# A nanobody against a bacterial peptidase domain, one round at a time

We start with a nanobody of 121 residues that lays its CDR3 loop along a strand of its target, a bacterial Peptidase S24/S26A/S26B/S26C domain-containing protein.

Here is the nanobody: QVQLVETGGGLVQPGGSLRLSCTASGFTLSSYDMHWVRQAPGKGLEWLSSISRGGGSTDYADSVKGRFTISRDNAKNTLYLQMNSLQPDDTAVYFCAREGGGVEYAWLLYWGQGTQVTVSS

And here is the target: MSEGSCGNEPFALRVLGDSMSPEFEEGHIIIIDPDGRAVSGAYVLAQMNGEYIFRQLHIENDRYYLKPLNANYPTLEISGFSDIHGVIVQRAGRRRSERKHYD

In silico complex, binder last:
Amino acid sequence: MSEGSCGNEPFALRVLGDSMSPEFEEGHIIIIDPDGRAVSGAYVLAQMNGEYIFRQLHIENDRYYLKPLNANYPTLEISGFSDIHGVIVQRAGRRRSERKHYD
Amino acid sequence: QVQLVETGGGLVQPGGSLRLSCTASGFTLSSYDMHWVRQAPGKGLEWLSSISRGGGSTDYADSVKGRFTISRDNAKNTLYLQMNSLQPDDTAVYFCAREGGGVEYAWLLYWGQGTQVTVSS
């Protein structure tokens, strides 16, 4: 990621599409902590085939999966934590009620 | 070298107004969707407003809707945030951000140091 500020600081993305609907709807703003703790069940930003996607991390039997919340999208297997580039720690939308913090 | 420089912050009394500016260098502002975000001390980043690259579409967080107005002046390569009816909860460092591309998301990239707004009697 190229930027004019420190690369370890949290950064923001705007959600496009519906792969993580209904938890993350298009237009939601999500905050990514590149130093966040990626545990099973966390929402993560990961790199897959040269592109970044965000999914729910699922760890089972020492294998790592990226699960969409929208069943129309596939679950993907990754190599491990090296493919994870940050953890979603906050969601915001137009309404205050759409704000949510994630552990 | 892409830079964004925020100015116009300061100390203002509750109910007051400020106009923030964000001057872009190293890129043409009108080619990008632009955003304002803020961060209060010890708190997470809060998205406030966006304006489309064509300028025809604006959007606002409910917390600032009706009080804040985003605009741009393409001749000056400058983005603005007019802030009215300021309250102590608006105290924060304010950043402008350029929206980048992505497949399932768009990056909100902020390179400036921000400008401090303090609302206090």

Nobody has measured binding here; every structure and outcome is a computed prediction. Numbering runs sequentially along each chain and follows no antibody scheme.

The binder's Glu104, Ala106 and Leu108 form backbone hydrogen bonds with the target's Leu16, Arg14 and Ala12, respectively. Between them, binder Tyr105 and Trp107 rest on a hydrophobic patch that includes target Leu13, Leu45 and Tyr52. Salt bridges surround this core, joining binder Glu99 to target Arg14, Glu104 to Arg55, and Asp59 to Arg94. The framework also contributes, covering target Ile29 and Ile31.

In each round, a script mutates the best design so far, which we call the incumbent.

## Round 1: A106E

We begin with A106E, and the predicted verdict is a loss. Binder Ala106 pairs with the backbone of target Arg14 and leans on Leu16. With glutamate there, the binder cannot be placed reliably. A nearby arginine might seem to invite an acid, but this spot may have room only for something small.

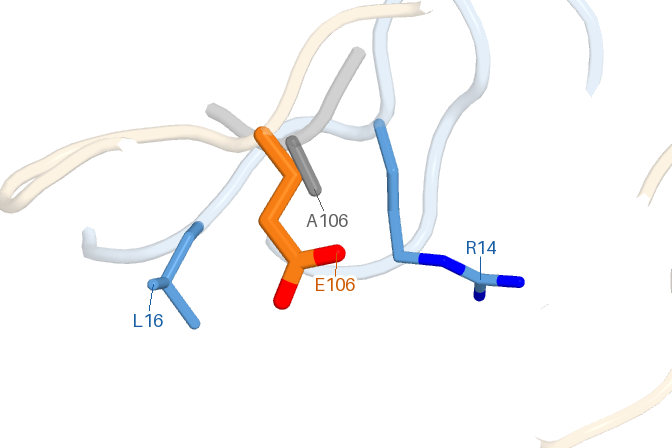
A106E beside target Arg14 and Leu16, with the old side chain gray, the new one orange and target residues blue. In every panel, a dashed line is a polar contact in that particular model; the text follows the consensus of the predictions, so the two can differ.

## Round 2: A106V and Y110Q

Next come A106V and Y110Q, and predicted affinity worsens. Valine adds a branch where alanine meets target Leu16, while glutamine replaces a tyrosine that hydrogen bonds to the backbone of target Pro10. The new complex is too uncertain to read, and either mutation could be responsible.

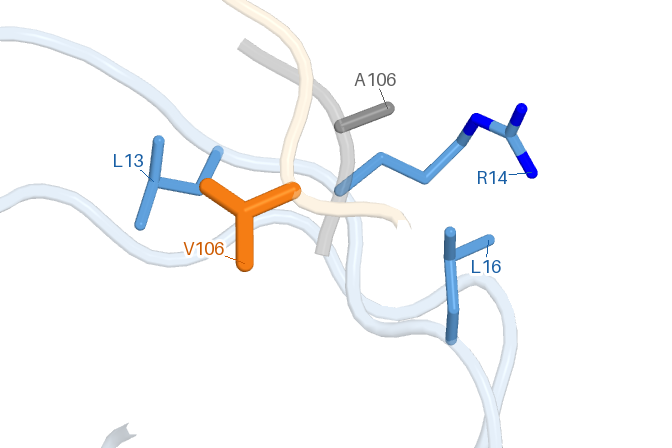
A106V near target Leu13, Arg14 and Leu16, with the variant laid onto the earlier design's pose.

## Round 3: D59S and A106V

The binder bearing D59S and A106V is expected to engage the target less tightly than the incumbent does. Serine removes the CDR2 charge that pairs with target Arg94, and no dependable structure emerges. Valine at 106 is common to this loss and the previous one, which is suggestive, but it is not tested alone.

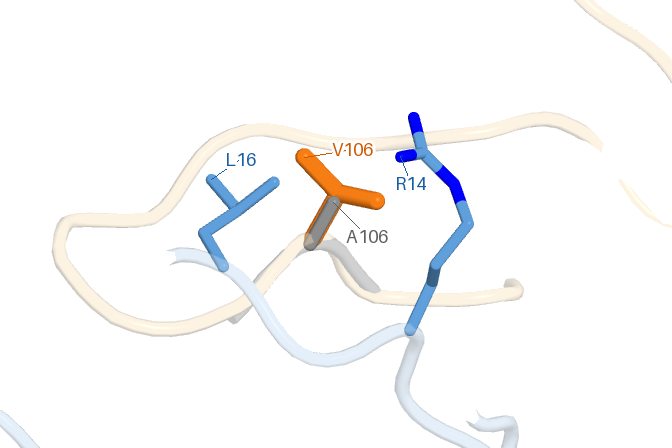
A106V with target Arg14 and Leu16.

## Round 4: L108I

When L108I is introduced into the incumbent, predicted binding holds steady. Binder Leu108 touches target Ala12 and bonds to its backbone; isoleucine rests against target Leu13 instead. The exchange appears roughly even, so we keep the starting design.

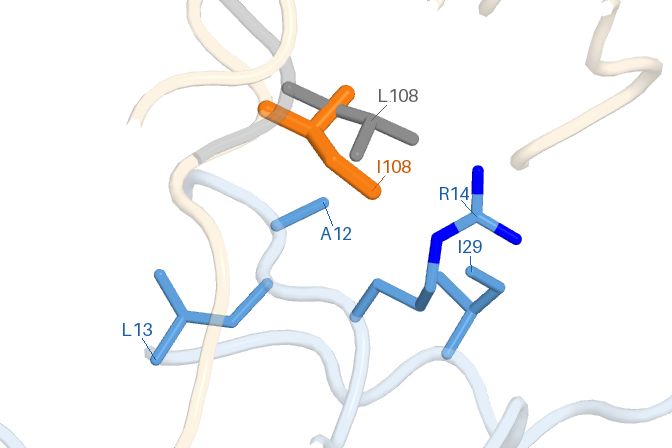
L108I among target Ala12, Leu13, Arg14 and Ile29.

## Round 5: Y105N and A106I

With Y105N and A106I, the prediction is a binder likely looser than the incumbent. Asparagine takes away the ring that covers target Leu13, Leu45 and Tyr52, and isoleucine adds bulk beside target Leu16. Either could plausibly hurt, though we have no trustworthy view of the new contacts.

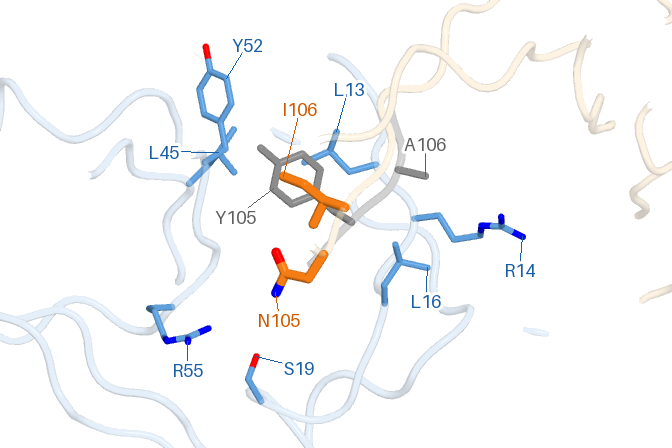
Y105N and A106I with target residues including Leu13, Leu16, Leu45 and Tyr52.

## Round 6: L108V

For L108V, the computed verdict is neutral. Like isoleucine, valine trades the contacts with target Ala12 for one with Leu13. The position seems to tolerate several aliphatic shapes, and the incumbent stays.

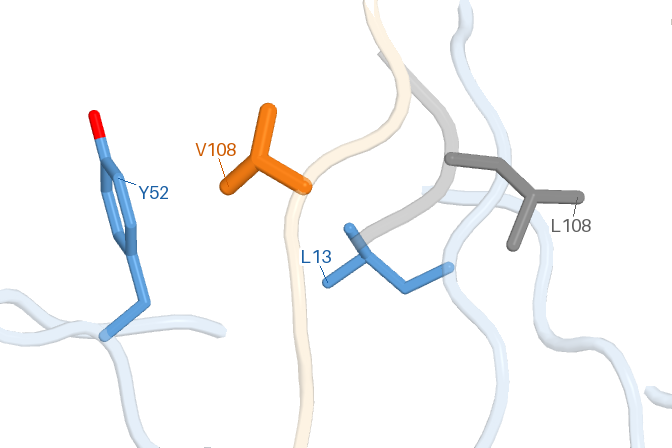
L108V near target Leu13 and Tyr52, with the old binder laid onto the new pose.

## Round 7: D59N and Y105K

Now take D59N with Y105K: modelled affinity falls. Asparagine cannot supply the charge for the salt bridge to target Arg94, and lysine brings a charge to the position facing the patch around target Leu13. Both look like poor chemical matches, but that is inference, because the variant's placement is uncertain.

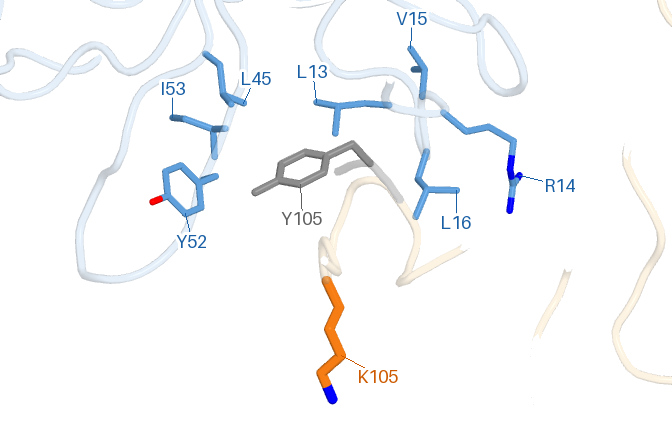
Y105K near target Leu13, Leu45 and Tyr52, with the variant laid onto the earlier design's pose.

## Round 8: E104D

The binder carrying E104D is predicted to hold the target less tightly than the incumbent does. Besides its backbone bond to target Leu16, binder Glu104 reaches target Ser19 with a hydrogen bond and Arg55 with a salt bridge. Aspartate keeps the charge but is one carbon shorter. Reach probably matters, although there is no reliable complex to confirm it.

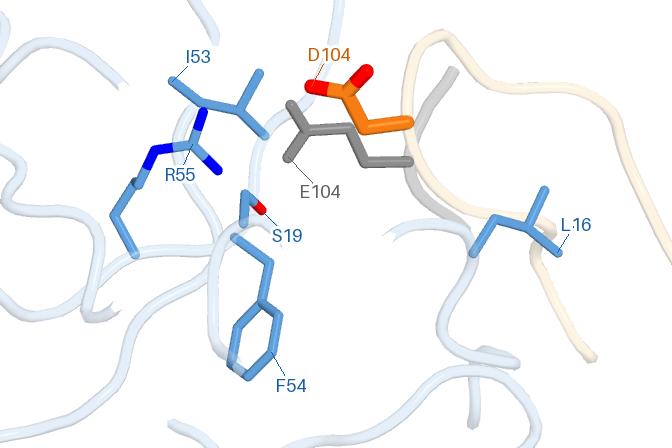
E104D with target residues including Leu16, Ser19 and Arg55.

## Round 9: Y110R

When Y110R goes into the incumbent, predicted binding improves. At this end of CDR3, tyrosine and arginine both hydrogen bond to the backbone of target Pro10, so the contacts do not explain the gain. The positive charge may suit nearby target Glu9, though no salt bridge appears. We carry Y110R forward.

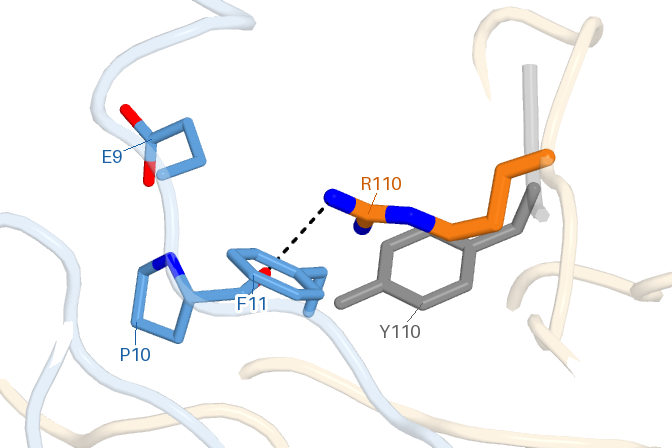
Y110R beside target Glu9, Pro10 and Phe11.

## Round 10: V103L and E104N

V103L with E104N gives a binder expected to be far looser than the incumbent. Binder Val103 only grazes target Leu16, whereas Glu104 ties into target Ser19 and Arg55. Asparagine gives up both length and charge, so round 8 makes it the likelier culprit. Without a credible structure or separate variants, we cannot clear the leucine.

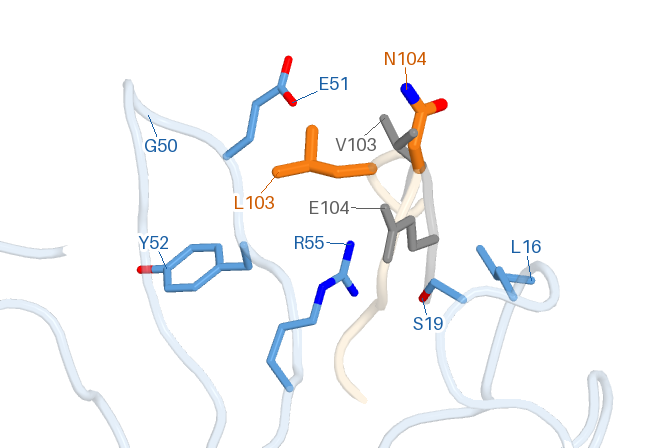
V103L and E104N with target residues including Leu16, Ser19, Tyr52 and Arg55.

## Round 11: L108I and L109S

For L108I together with L109S, the predicted verdict is a gain. In this incumbent, Leu108 touches target Ala12, Leu13 and Ile29. Isoleucine keeps those contacts and the backbone bond to Ala12, and adds target Arg14. Binder Leu109 has no lasting partner, and serine merely brushes target Met1. Elsewhere, binder Asp62 lets go of target Arg95 and Arg96.

Remember that L108I alone was neutral in the starting design. The benefit could come from the serine, the combination, or the new setting with Arg110. Both mutations join the incumbent.

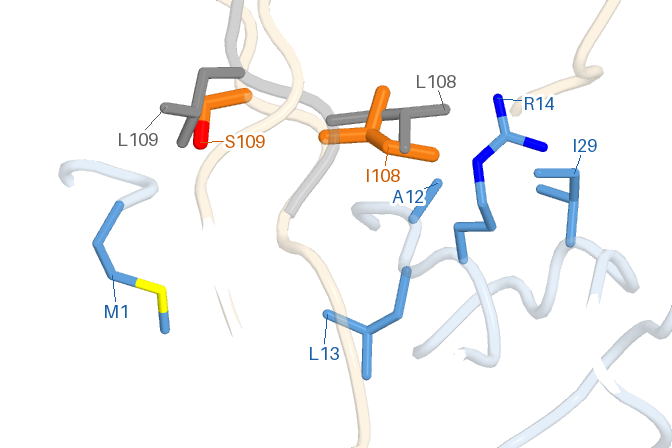
L108I and L109S with target Met1, Ala12, Leu13, Arg14 and Ile29.

## Round 12: Y105F and S109A

We move to Y105F and S109A, and computed affinity improves. Binder Tyr105 by now rests only on target Leu13, while phenylalanine also reaches Leu45, Tyr52, Ile53 and Phe54. Dropping the hydroxyl may let the ring settle further into this hydrophobic patch.

At 109, a faint touch on target Met1 becomes one on Gly4. Binder Glu104 loses a backbone bond to target Gly17, and Ala106 its contact with target Leu16. The ring is the tempting explanation, but the mutations arrive together, and we keep both.

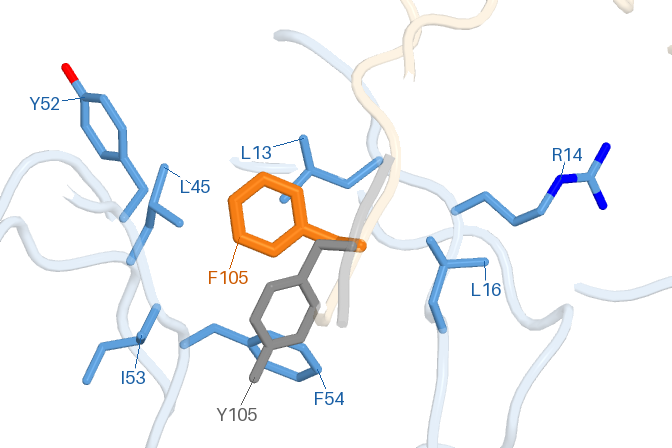
Y105F among target residues including Leu13, Leu45, Tyr52, Ile53 and Phe54.

## Round 13: E99Y and F105W

The binder bearing E99Y and F105W is predicted to engage the target far less tightly than the incumbent does. Tyrosine removes the acid paired with target Arg14, and tryptophan enlarges a ring already well surrounded in the hydrophobic patch. The variant finds no convincing placement, and we cannot divide the blame.

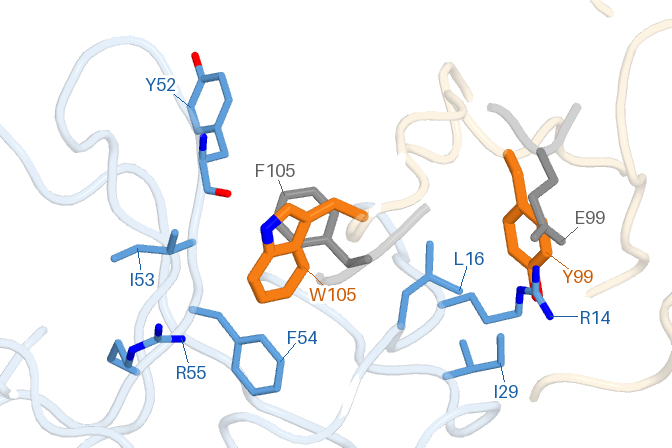
E99Y and F105W with target residues including Arg14, Tyr52, Ile53 and Phe54.

## Round 14: W107I

When W107I enters the incumbent, modelled binding declines. Binder Trp107 lies against target Phe11, Leu13 and Tyr52; isoleucine only skims Ser2, Phe11, Ala12 and Leu13. In the framework, Asp62 exchanges a salt bridge with target Arg96 for contact with Arg95, and Lys65 loses its bond to the backbone of target Arg94. This single mutation suggests that the patch needs the indole's broad surface.

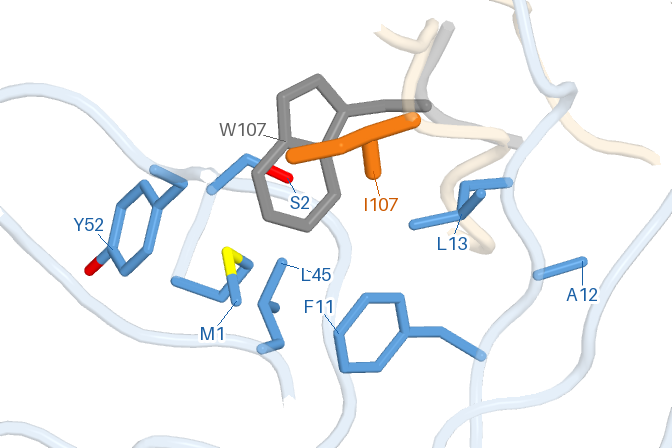
W107I with target residues including Ser2, Phe11, Ala12, Leu13 and Tyr52.

## Round 15: S50F and F105W

With S50F and F105W, the prediction is a binder likely much looser than the incumbent. Position 50, in CDR2, scarcely meets target Arg14 with either side chain. Tryptophan at 105 keeps target Leu13 and Tyr52 and hydrogen bonds to the latter's backbone, but loses Leu45, Ile53 and Phe54.

The framework contacts shift as in round 14, while binder Glu104 and Ala106 recover target Gly17 and Leu16. Both variants containing Trp105 fare badly, which suggests an oversized ring, though neither isolates it.

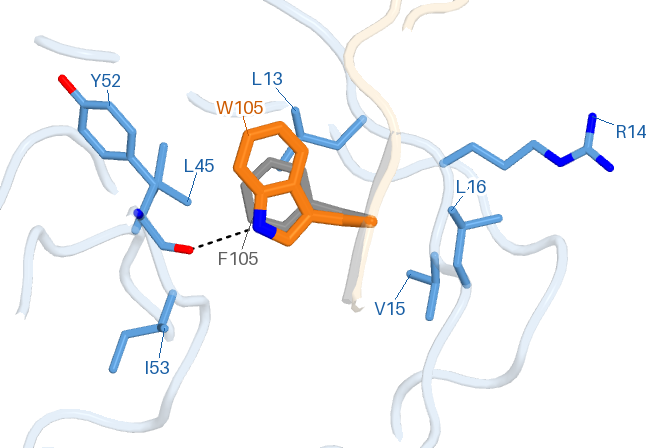
F105W with target residues including Leu13, Leu45, Tyr52 and Ile53.

## Round 16: E104D and W107L

For E104D with W107L, the computed verdict is a loss. Aspartate keeps the backbone bond to target Leu16 and the salt bridge to Arg55, but misses Ser19, which fits our idea about reach. Leucine at 107 retains target Phe11 and Leu13 and picks up Met1 and Glu3, but gives up Tyr52. Binder Phe105 also slips off target Phe54. Either mutation may contribute.

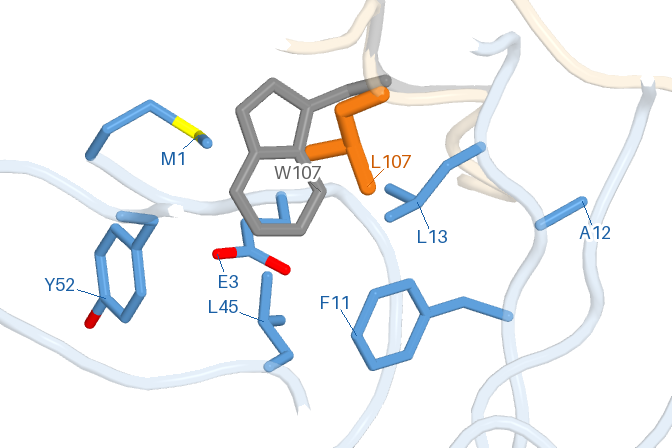
W107L with target residues including Met1, Glu3, Phe11, Leu13 and Tyr52.

## Round 17: S50R and E99D

Consider S50R with E99D: predicted affinity worsens sharply. Aspartate preserves the contact and salt bridge with target Arg14, position 50 loses only its slight touch there, and binder Ala106 even gains contact with that residue. These contacts do not explain so large a drop. A new arginine near target Arg14 might repel it, but that is conjecture, and the incumbent stands.

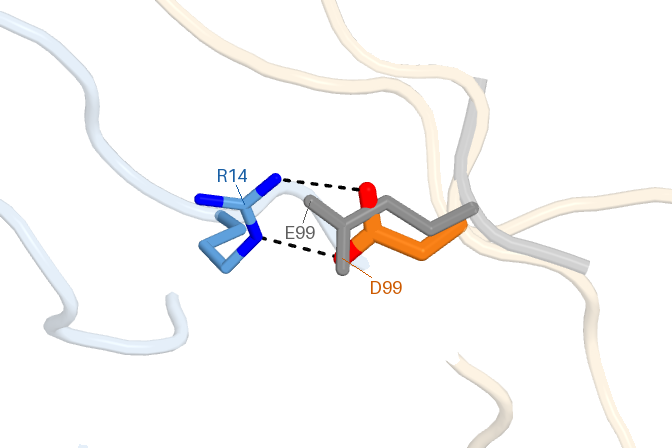
E99D beside target Arg14.

## The design with Y105F, L108I, L109A and Y110R

The best of this ranked series is the incumbent from round 12. Its predicted binding is far better than the starting design's, and its interface is modelled with confidence.

Here is its sequence: QVQLVETGGGLVQPGGSLRLSCTASGFTLSSYDMHWVRQAPGKGLEWLSSISRGGGSTDYADSVKGRFTISRDNAKNTLYLQMNSLQPDDTAVYFCAREGGGVEFAWIARWGQGTQVTVSS

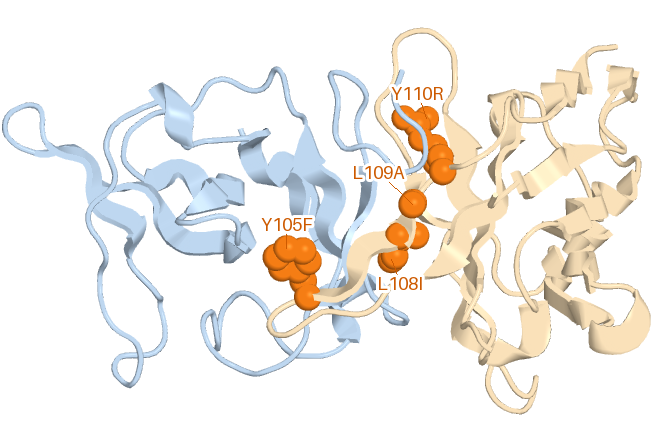
The whole final complex, with the target pale blue, the binder pale orange and the side chains that differ from the start as orange spheres.

So what does this target want? The predictions favor a CDR3 whose positions 104, 106 and 108 pair with the backbone of target Leu16, Arg14 and Ala12. They favor small alanine at 106 and accept several aliphatic side chains at 108. Over the hydrophobic patch around target Leu13 and Tyr52, the preferred pair is Phe105 and Trp107.

Around that core, they favor glutamate at 104, long enough for both target Ser19 and Arg55, and arginine at 110. The best design also has a small residue at 109 and keeps Glu99 and Asp59 opposite target Arg14 and Arg94, though these positions are never tested alone.

The predictions argue against shortening binder Glu104, putting glutamate at 106, or making Trp107 aliphatic. More tentatively, since the evidence comes from paired mutations, they discourage branched residues at 106, asparagine, lysine or tryptophan at 105, and large side chains at 50.